# Mutating a minibinder against an archaeal metal-dependent regulator

The starting design is a helical minibinder of 93 residues, and its target is a metal-dependent transcriptional regulator from a Candidatus Bathyarchaeota archaeon.

Target: MLSLNIKLTDREFQYLMHIYNLSIESGRAVYSDELARIMGVKQSSSISVLHRLREKGLIIYEPRAGAFLTKIGRNIAESIIHRHRILEKFLVDYLKMTPKEACVESINIQLNFSEKTIEKLCLLLSKPNVCPCGKHIPHPHSR

Starting design: MSEGEEELLAFIRLAAGYVEGAGPGDVHPSQLRWFARQFRALYPYLPAFPEAEDLVELIINFDEVSDEELREIAERHPNPVVRKLARQILENR

Predicted complex (target, then binder):
């Protein structure tokens, strides 16, 4: 995982997470119209975000063919998803939230935890491979 | 340029960029299979882009090309994207 001074907004992180989730099993490219539907925005807004992510080197994007994550983009997406799903599992297992409640809460708090704290939570949970929603939890390598 | 040719060009650019941006072990078989499906569907338009023919053919046939042929491509092919793709395919075998 690269430790870079790439500045990303919360929305840009969410786009990377969605591109990862939609493409990781199928290997397919992801299109701006489906991202717009997921994010609840106009397609033009999604196209604008995708161009910014491309300029930052996080995706490869051709409007007619879709978007893929670059290596850097995948590493960042996996780090975000690891953080998100570790927090979900903690909230369900220890605080007894429903999976839906935990998903919402994790989105609100996940960027406020240090990597060290997330690592400790992961170890506390015995490095889980599946989140409460049944999705895979990636375990990106540390620096 | 026809609509099919425009579509094929977009996938060629996407594939080339994917390979160019890859580090060691980053070119995954599932993505190559997805590209292969797109290129097979658009194959009739390939004559419009002779400079991309070897890239497209390598992607379509990546599972079938022998290790010996991949080493030859990686060492000697004039297109650096094709050389890099051959190396990446070998690394994942």
């Amino acid at each position: 995982m690269l430790s870079l001074n790439i500045k990303l907004t919360d929305r840009e992180f969410q786009y990377l997470m969605h591109i990862y989730n939609l493409s990781i099993e199928s290997g397919r490219a992801v299109y701006s119209d489906e991202l717009a539907r997921i994010m609840g925005v106009k397609q033009s807004s999604s196209i604008s975000v995708l161009h910014r992510l491309r300029e930052k080197g996080l995706i490869i994007y051709e409007p007619r063919a879709g978007a893929f994550l670059t290596k850097i983009g995948r590493n960042i997406a996996e780090s975000i998803i690891h953080r998100h799903r570790i927090l979900e599992k903690f909230l369900v297992d220890y605080l007894k939230m429903t999976p839906k409640e935990a998903c919402v809460e994790s989105i609100n708090i996940q960027l406020n935890f240090s990597e060290k704290t997330i690592e400790k939570l992961c170890l506390l949970l015995s490095k889980p491979n599946v989140c409460p929603c049944g999705k895979h939890i990636p375990h990106p390598h540390s620096r | 340029m026809s609509e099919g040719e425009e579509e094929l060009l977009a996938f060629i650019r996407l594939a080339a960029g994917y390979v160019e941006g890859a580090g060691p072990g980053d070119v995954h078989p599932s993505q190559l299979r997805w590209f292969a499906r797109q290129f097979r569907a658009l194959y009739p338009y390939l004559p419009a882009f002779p400079e991309a023919e070897d890239l497209v053919e390598l992607i379509i046939n990546f599972d079938e090309v022998s290790d010996e042929e991949l080493r030859e491509i990686a060492e000697r092919h004039p297109n650096p994207v094709v050389r890099k793709l051959a190396r990446q395919i070998l690394e994942n075998r």

Every structure and binding outcome here is a computed prediction, with no experiment behind it.

The binder's first helix lies across the target's strands, with Leu14 against target Ile60, Tyr61, Glu62, Ala65 and Phe68. Binder Glu3 and Glu6 form salt bridges with target Arg64. From the second helix, Gln31, Trp34 and Phe35 gather around target Phe68, while His28 hydrogen-bonds to target Arg74.

All mutations are in the binder. Each mutant is built from and compared with the template, the best design so far.

## L14Y/F35L

L14Y/F35L makes predicted binding much weaker. Both original side chains touch target Phe68, and the mutant has no reliable pose. Tyrosine may be too bulky for the space Leu14 fills.

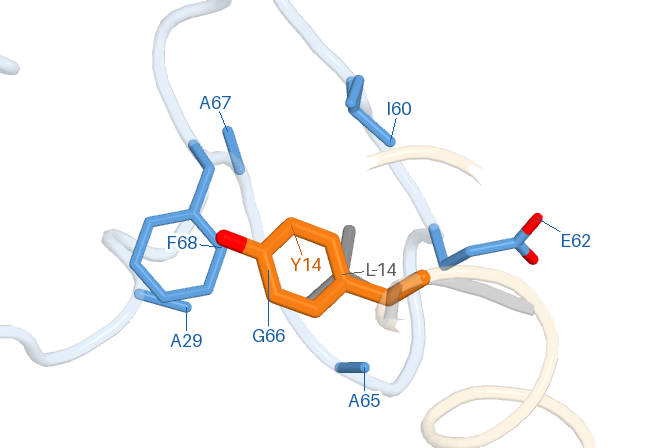
L14Y overlaid on the template's pose near target Ile60 and Phe68, with the old side chain gray, the new orange and target residues blue. Throughout, dashed lines are the polar contacts of just the one model drawn; the text goes by what most predictions agree on, which may be fewer bonds.

## E7Y/F11P

With E7Y/F11P, predicted binding is far weaker and placement becomes uncertain. In the template, Glu7 grazes target Arg64 and Phe11 rests on target Ala65. Proline lacks a backbone NH and may disrupt the first helix.

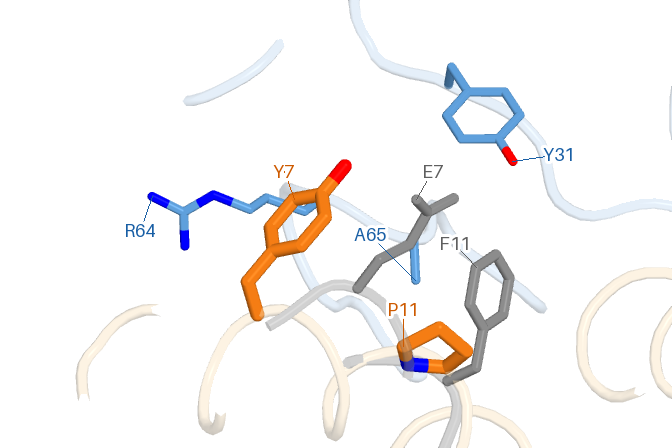
E7Y/F11P beside target Tyr31, Arg64 and Ala65.

## E6D/L14M

E6D/L14M weakens predicted binding, leaving no trustworthy pose. Aspartate keeps the charge that pairs with target Arg64 but has less reach, while flexible methionine may fit the central site less snugly than branched leucine.

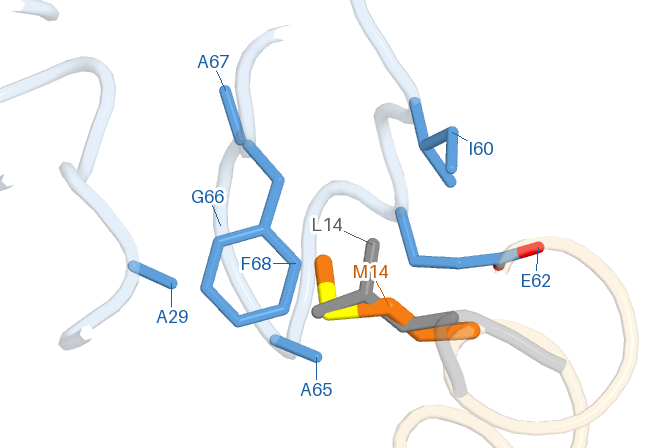
L14M among target Ile60, Glu62 and Phe68.

## E6W/L14I/D26Y

Predicted binding is much weaker for E6W/L14I/D26Y, which cannot be placed confidently. Aromatics replace acids that meet target Arg64 and Lys71. Isoleucine also branches closer to the backbone than leucine, possibly spoiling the central packing.

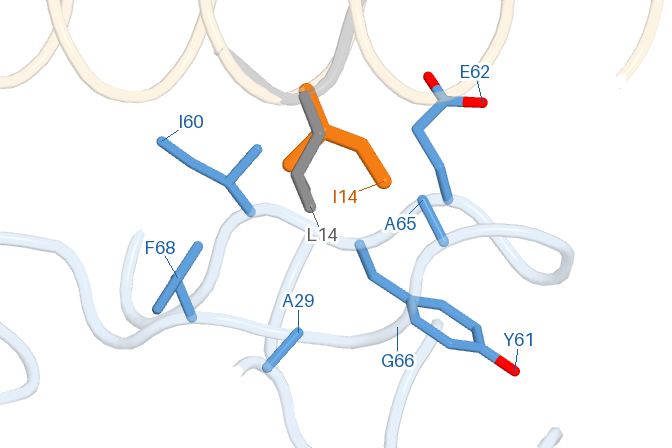
L14I on the template's pose, near target Ile60 and Phe68.

## E6R/G17Q/P24D

E6R/G17Q/P24D strengthens predicted binding and becomes the template. Where Gly17 only brushed target Ile60, Gln17 packs against it and hydrogen-bonds to target Glu62, a plausible source of the gain. Arg6 still touches target Arg64 but forfeits the salt bridge, and Asp24 gives up proline's faint contact with target Lys71.

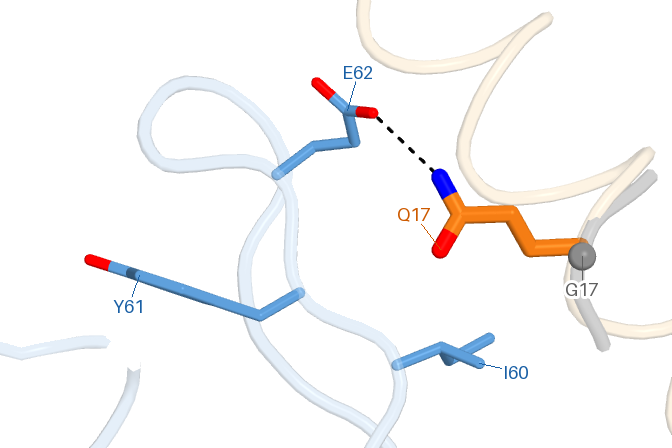
G17Q beside target Ile60, Tyr61 and Glu62.

## E3M/F11D/Q31K

For E3M/F11D/Q31K, predicted binding is far weaker, with no dependable pose. Methionine cannot keep the salt bridge to target Arg64, and charges arrive where the template packs against target Ala65 and Phe68. Burying them would probably be costly.

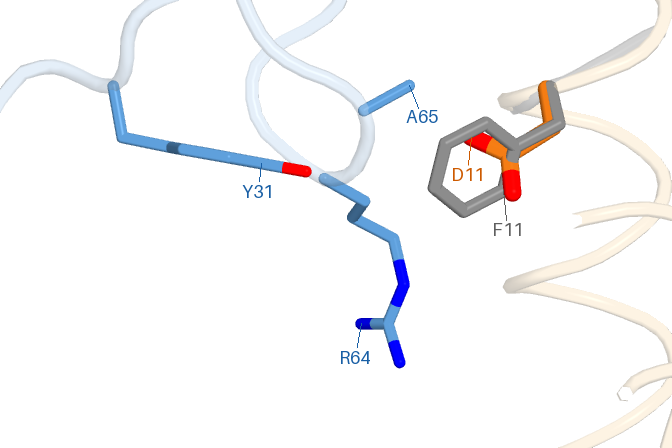
F11D on the template's pose, near target Tyr31, Arg64 and Ala65.

## A22G/G23A

A22G/G23A gives stronger predicted binding and is carried forward. Neither loop position held the target steadily before. Now Ala23 brushes target Lys71 and binder Tyr18 settles against target Ile60, suggesting that moving the flexible glycine lets this region seat better.

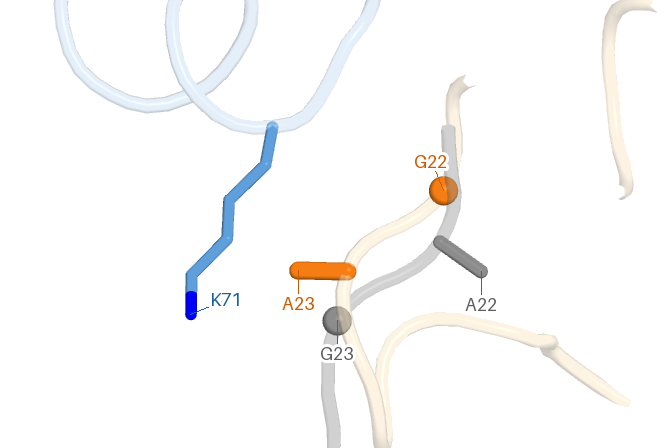
A22G/G23A near target Lys71.

## Q17A/H28F/H77N

Predicted binding is weaker with Q17A/H28F/H77N. Ala17 still touches target Ile60 but loses glutamine's hydrogen bonds to target Glu62 and the Tyr61 backbone, which may explain the decline. Phe28 drops the hydrogen bond to target Arg74, which gains a salt bridge with binder Asp24. Position 77 makes no lasting contact either way.

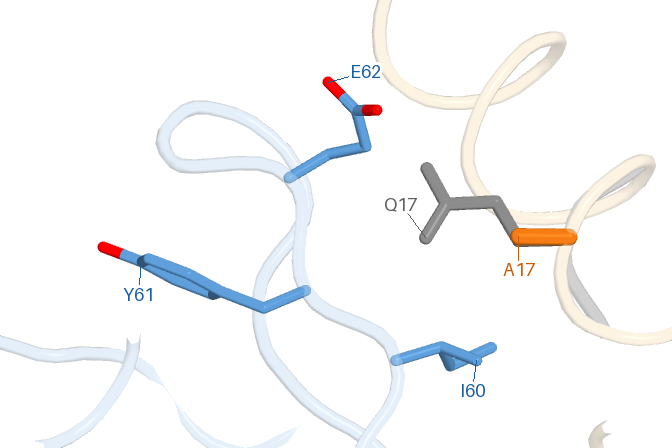
Q17A beside target Ile60, Tyr61 and Glu62.

## A10F/R13N/S30Q

A10F/R13N/S30Q leaves predicted binding much weaker and the pose unresolved. Ala10 sits against target Arg64, where a ring may not fit. Asparagine also shortens the side chain resting on target Glu62, while Ser30 only skims target Ser26 and Gly27.

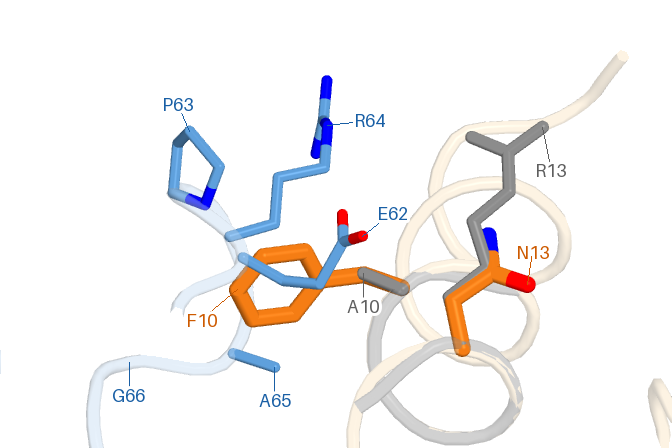
A10F/R13N on the template's pose, near target Glu62 and Arg64.

## E3L/Q31N

E3L/Q31N leaves predicted binding about the same, so the template stays. Leu3 loses the salt bridge to target Arg64, and the shorter Asn31 keeps target Gly27 but no longer reaches Phe68. Both lost contacts appear dispensable.

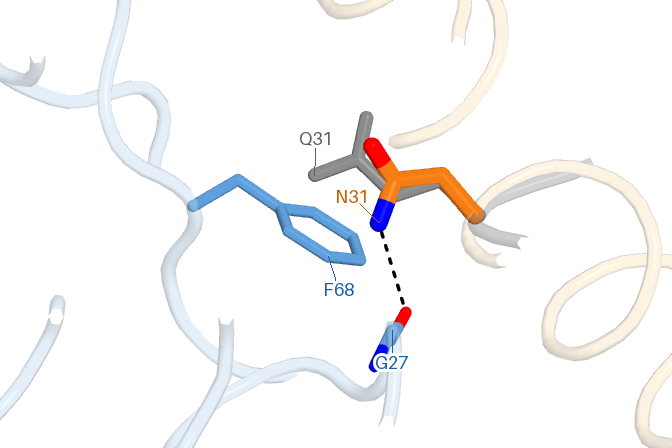
Q31N beside target Gly27 and Phe68.

## R13Y/L14F

R13Y/L14F makes predicted binding far weaker. Phe14 keeps leucine's partners and adds target Ala29, Gly66 and Ala67, but Tyr13 leaves target Glu62 and binder Arg6 leaves target Arg64. The larger ring may push the helix out of position, so touching more need not mean fitting better.

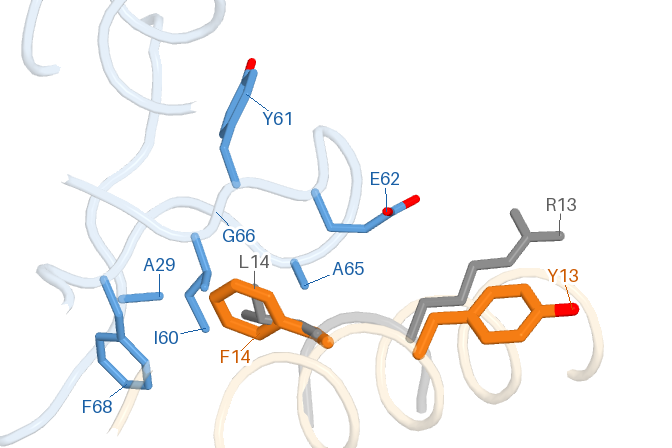
R13Y/L14F near target Ala29, Glu62 and Phe68.

## R13Y/Q17Y/S30T

Much weaker predicted binding follows R13Y/Q17Y/S30T, and no pose is convincing. Rings replace both side chains that meet target Glu62, and tyrosine probably cannot reproduce Gln17's hydrogen bonds. Thr30 alters only a marginal contact site.

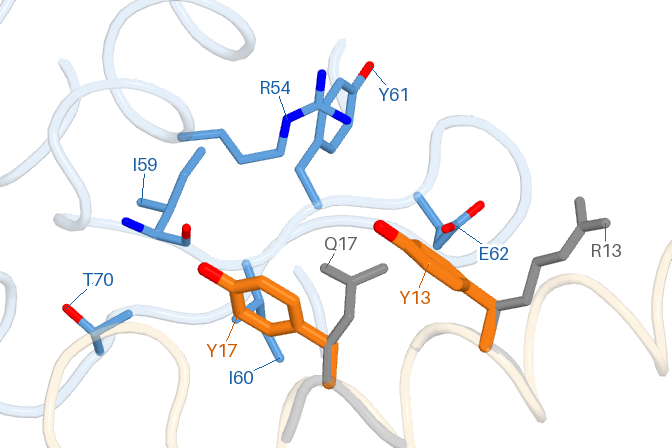
R13Y/Q17Y on the template's pose, near target Ile60, Tyr61 and Glu62.

## S30A/W34Y

Predicted binding hardly moves with S30A/W34Y, which is not kept. Tyr34 covers target Gly27, Arg28, Ala29 and Phe68 as tryptophan does, suggesting that either ring serves. Ala30 remains peripheral, and a new backbone hydrogen bond between binder Gly22 and target Lys71 brings no evident benefit.

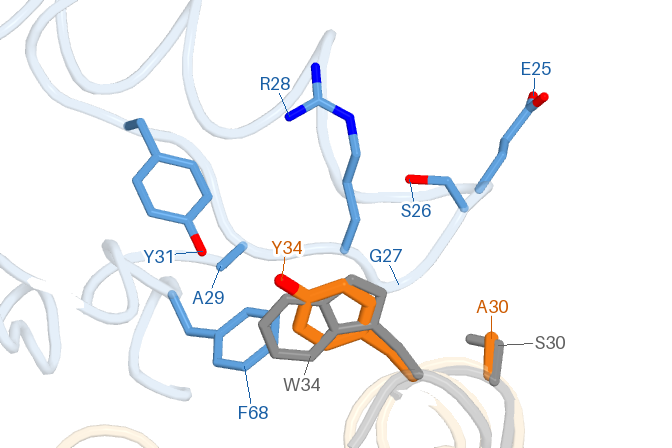
S30A/W34Y near target Gly27, Arg28, Ala29 and Phe68.

## A10D/L14K

With A10D/L14K, predicted binding is far weaker and no reliable pose emerges. Although aspartate might pair with target Arg64, lysine puts a charge into Leu14's largely nonpolar site, where shedding its water is probably expensive.

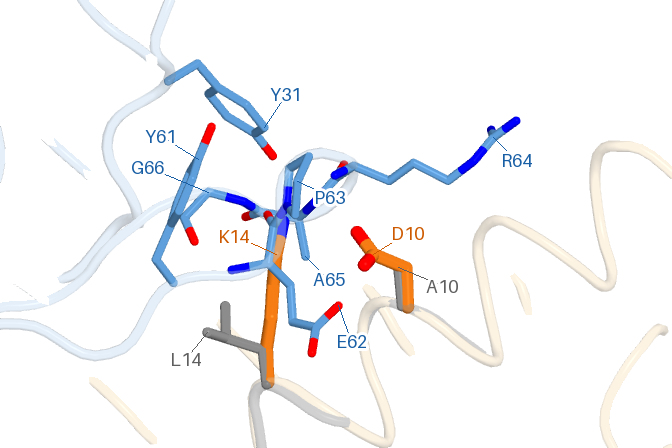
A10D/L14K on the template's pose, near target Glu62, Arg64 and Ala65.

## L14I/D26E/Q31M

L14I/D26E/Q31M also gives much weaker predicted binding and an uncertain pose. It lengthens the acid beside target Lys71 and removes the amide beside target Gly27. Isoleucine's second poor showing hints that shape matters at position 14, although it never appears alone.

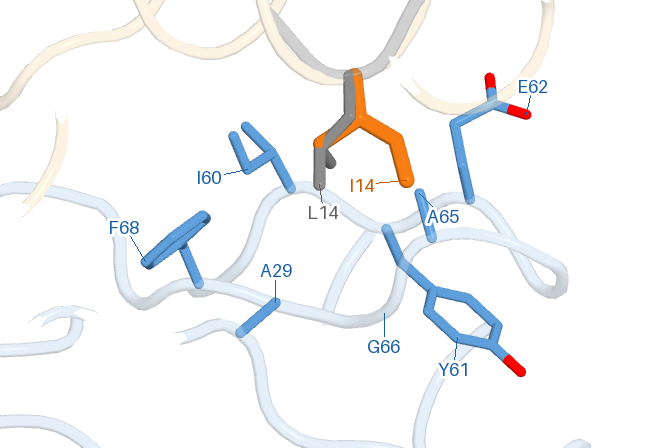
L14I on the template's pose, near target Ile60, Ala65 and Phe68.

## G21N/D24Q/R40K

Predicted binding is stronger with G21N/D24Q/R40K, the next template. None of these positions had a steady contact. Now Gln24 packs against target Lys71, Asn21 grazes target Ile60 and Thr70, and binder Gly22 forms a backbone hydrogen bond with Lys71. Closer loop packing may account for the gain, since Lys40 remains out of contact.

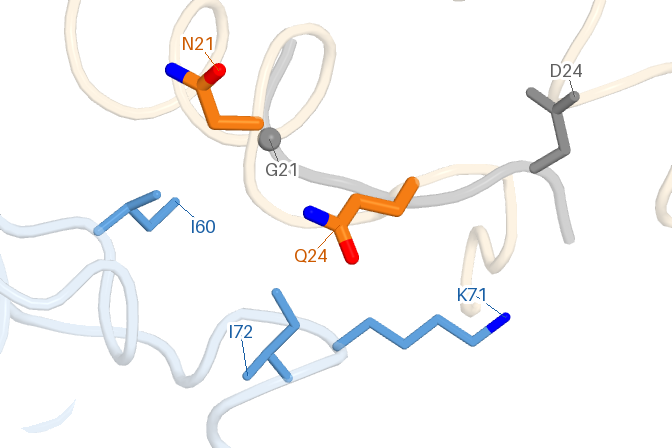
G21N/D24Q near target Ile60 and Lys71, with the old binder laid onto the new pose.

## H28F/D67A

H28F/D67A yields stronger predicted binding and takes over as template. Phe28 loses histidine's hydrogen bond to target Arg74, and position 67 has no steady contact before or after. Binder Val27 gains packing on target Ile24, while Gly22 loses its bond to target Lys71.

These contacts do not readily explain the gain. H28F also appeared in a mutant predicted to be weaker, so its own effect is unresolved.

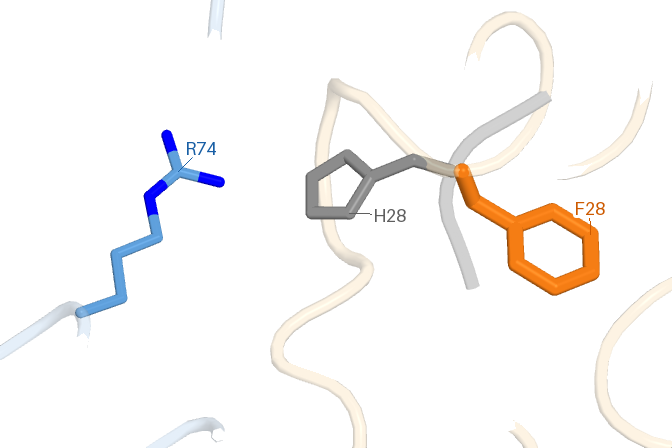
H28F near target Arg74.

## N21S/A23G

N21S/A23G makes predicted binding much weaker. In this template, Asn21 and Ala23 form backbone hydrogen bonds with target Lys71 and Leu69, respectively, and Ala23 packs on target Arg74. Ser21 only skims target Ile60 and Thr70, and Gly23 disengages. Side chains can shape backbone contacts, and glycine may leave this loop too mobile.

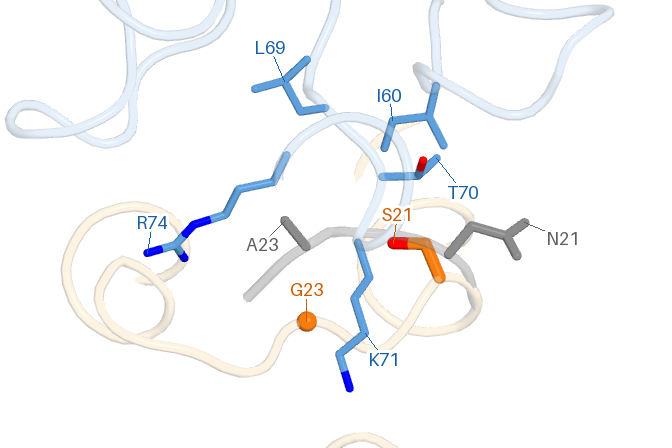
N21S/A23G near target Leu69, Lys71 and Arg74.

## R13S/A23P/F35L

R13S/A23P/F35L has little effect on predicted binding and is not adopted. Ser13 hydrogen-bonds to target Glu62, where arginine only packed, and Leu35 retains target Phe68. Pro23 loses the backbone bond to target Leu69 and the Arg74 contact, but packs against Leu69, perhaps compensating through rigidity.

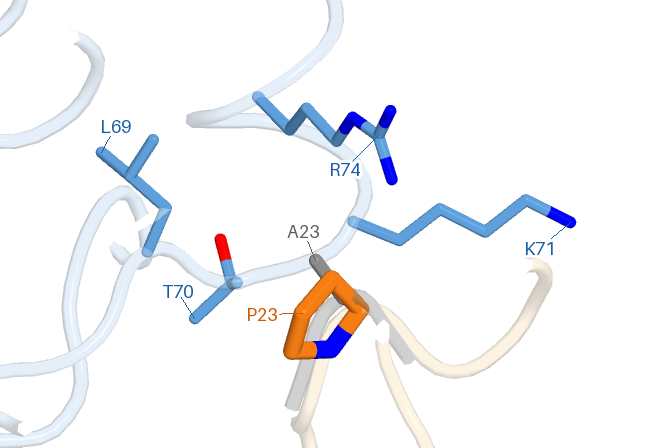
A23P near target Leu69, Lys71 and Arg74.

## The resulting design

The best design is the template formed by H28F/D67A. It carries E6R/G17Q/G21N/A22G/G23A/P24Q/H28F/R40K/D67A relative to the start, and has far stronger predicted binding and a confidently modelled interface.

Final design: MSEGERELLAFIRLAAQYVENGAQGDVFPSQLRWFARQFKALYPYLPAFPEAEDLVELIINFDEVSAEELREIAERHPNPVVRKLARQILENR

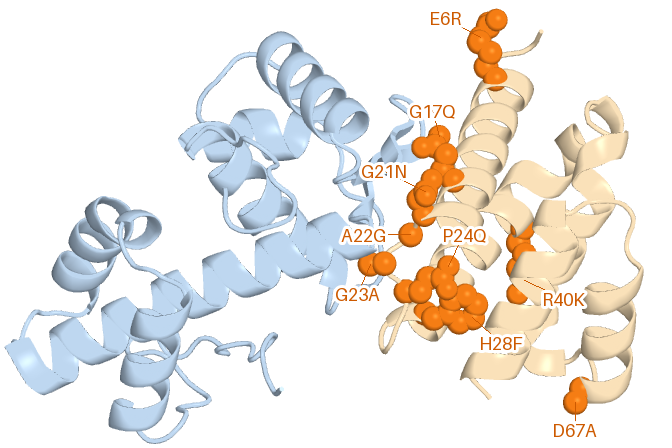
The final complex, with the target pale blue, the binder pale orange and side chains that differ from the start as orange spheres.

## What this target wants

The predictions favor a first helix with leucine at binder position 14, against target Ile60 and Phe68, flanked by a small Ala10 and a hydrophobic Phe11. Gln17 suits the strand edge, hydrogen-bonding to target Tyr61 and Glu62, while binder Tyr18 covers target Ile60.

They also favor Asn21 and Ala23, whose backbones pair with target Lys71 and Leu69, with binder Asp26 forming a salt bridge to target Arg74. On the second helix, an aromatic at 34 and a hydrophobe at 35 cover target Phe68, and Val27 meets target Ile24. Salt bridges to target Arg64 appear optional.

The changes to avoid are replacing Leu14, adding bulk or charge at 10, proline or charge at 11, tyrosine at 13 or 17, and glycine at 23. Because every mutant combines mutations, these preferences for individual positions remain inferences.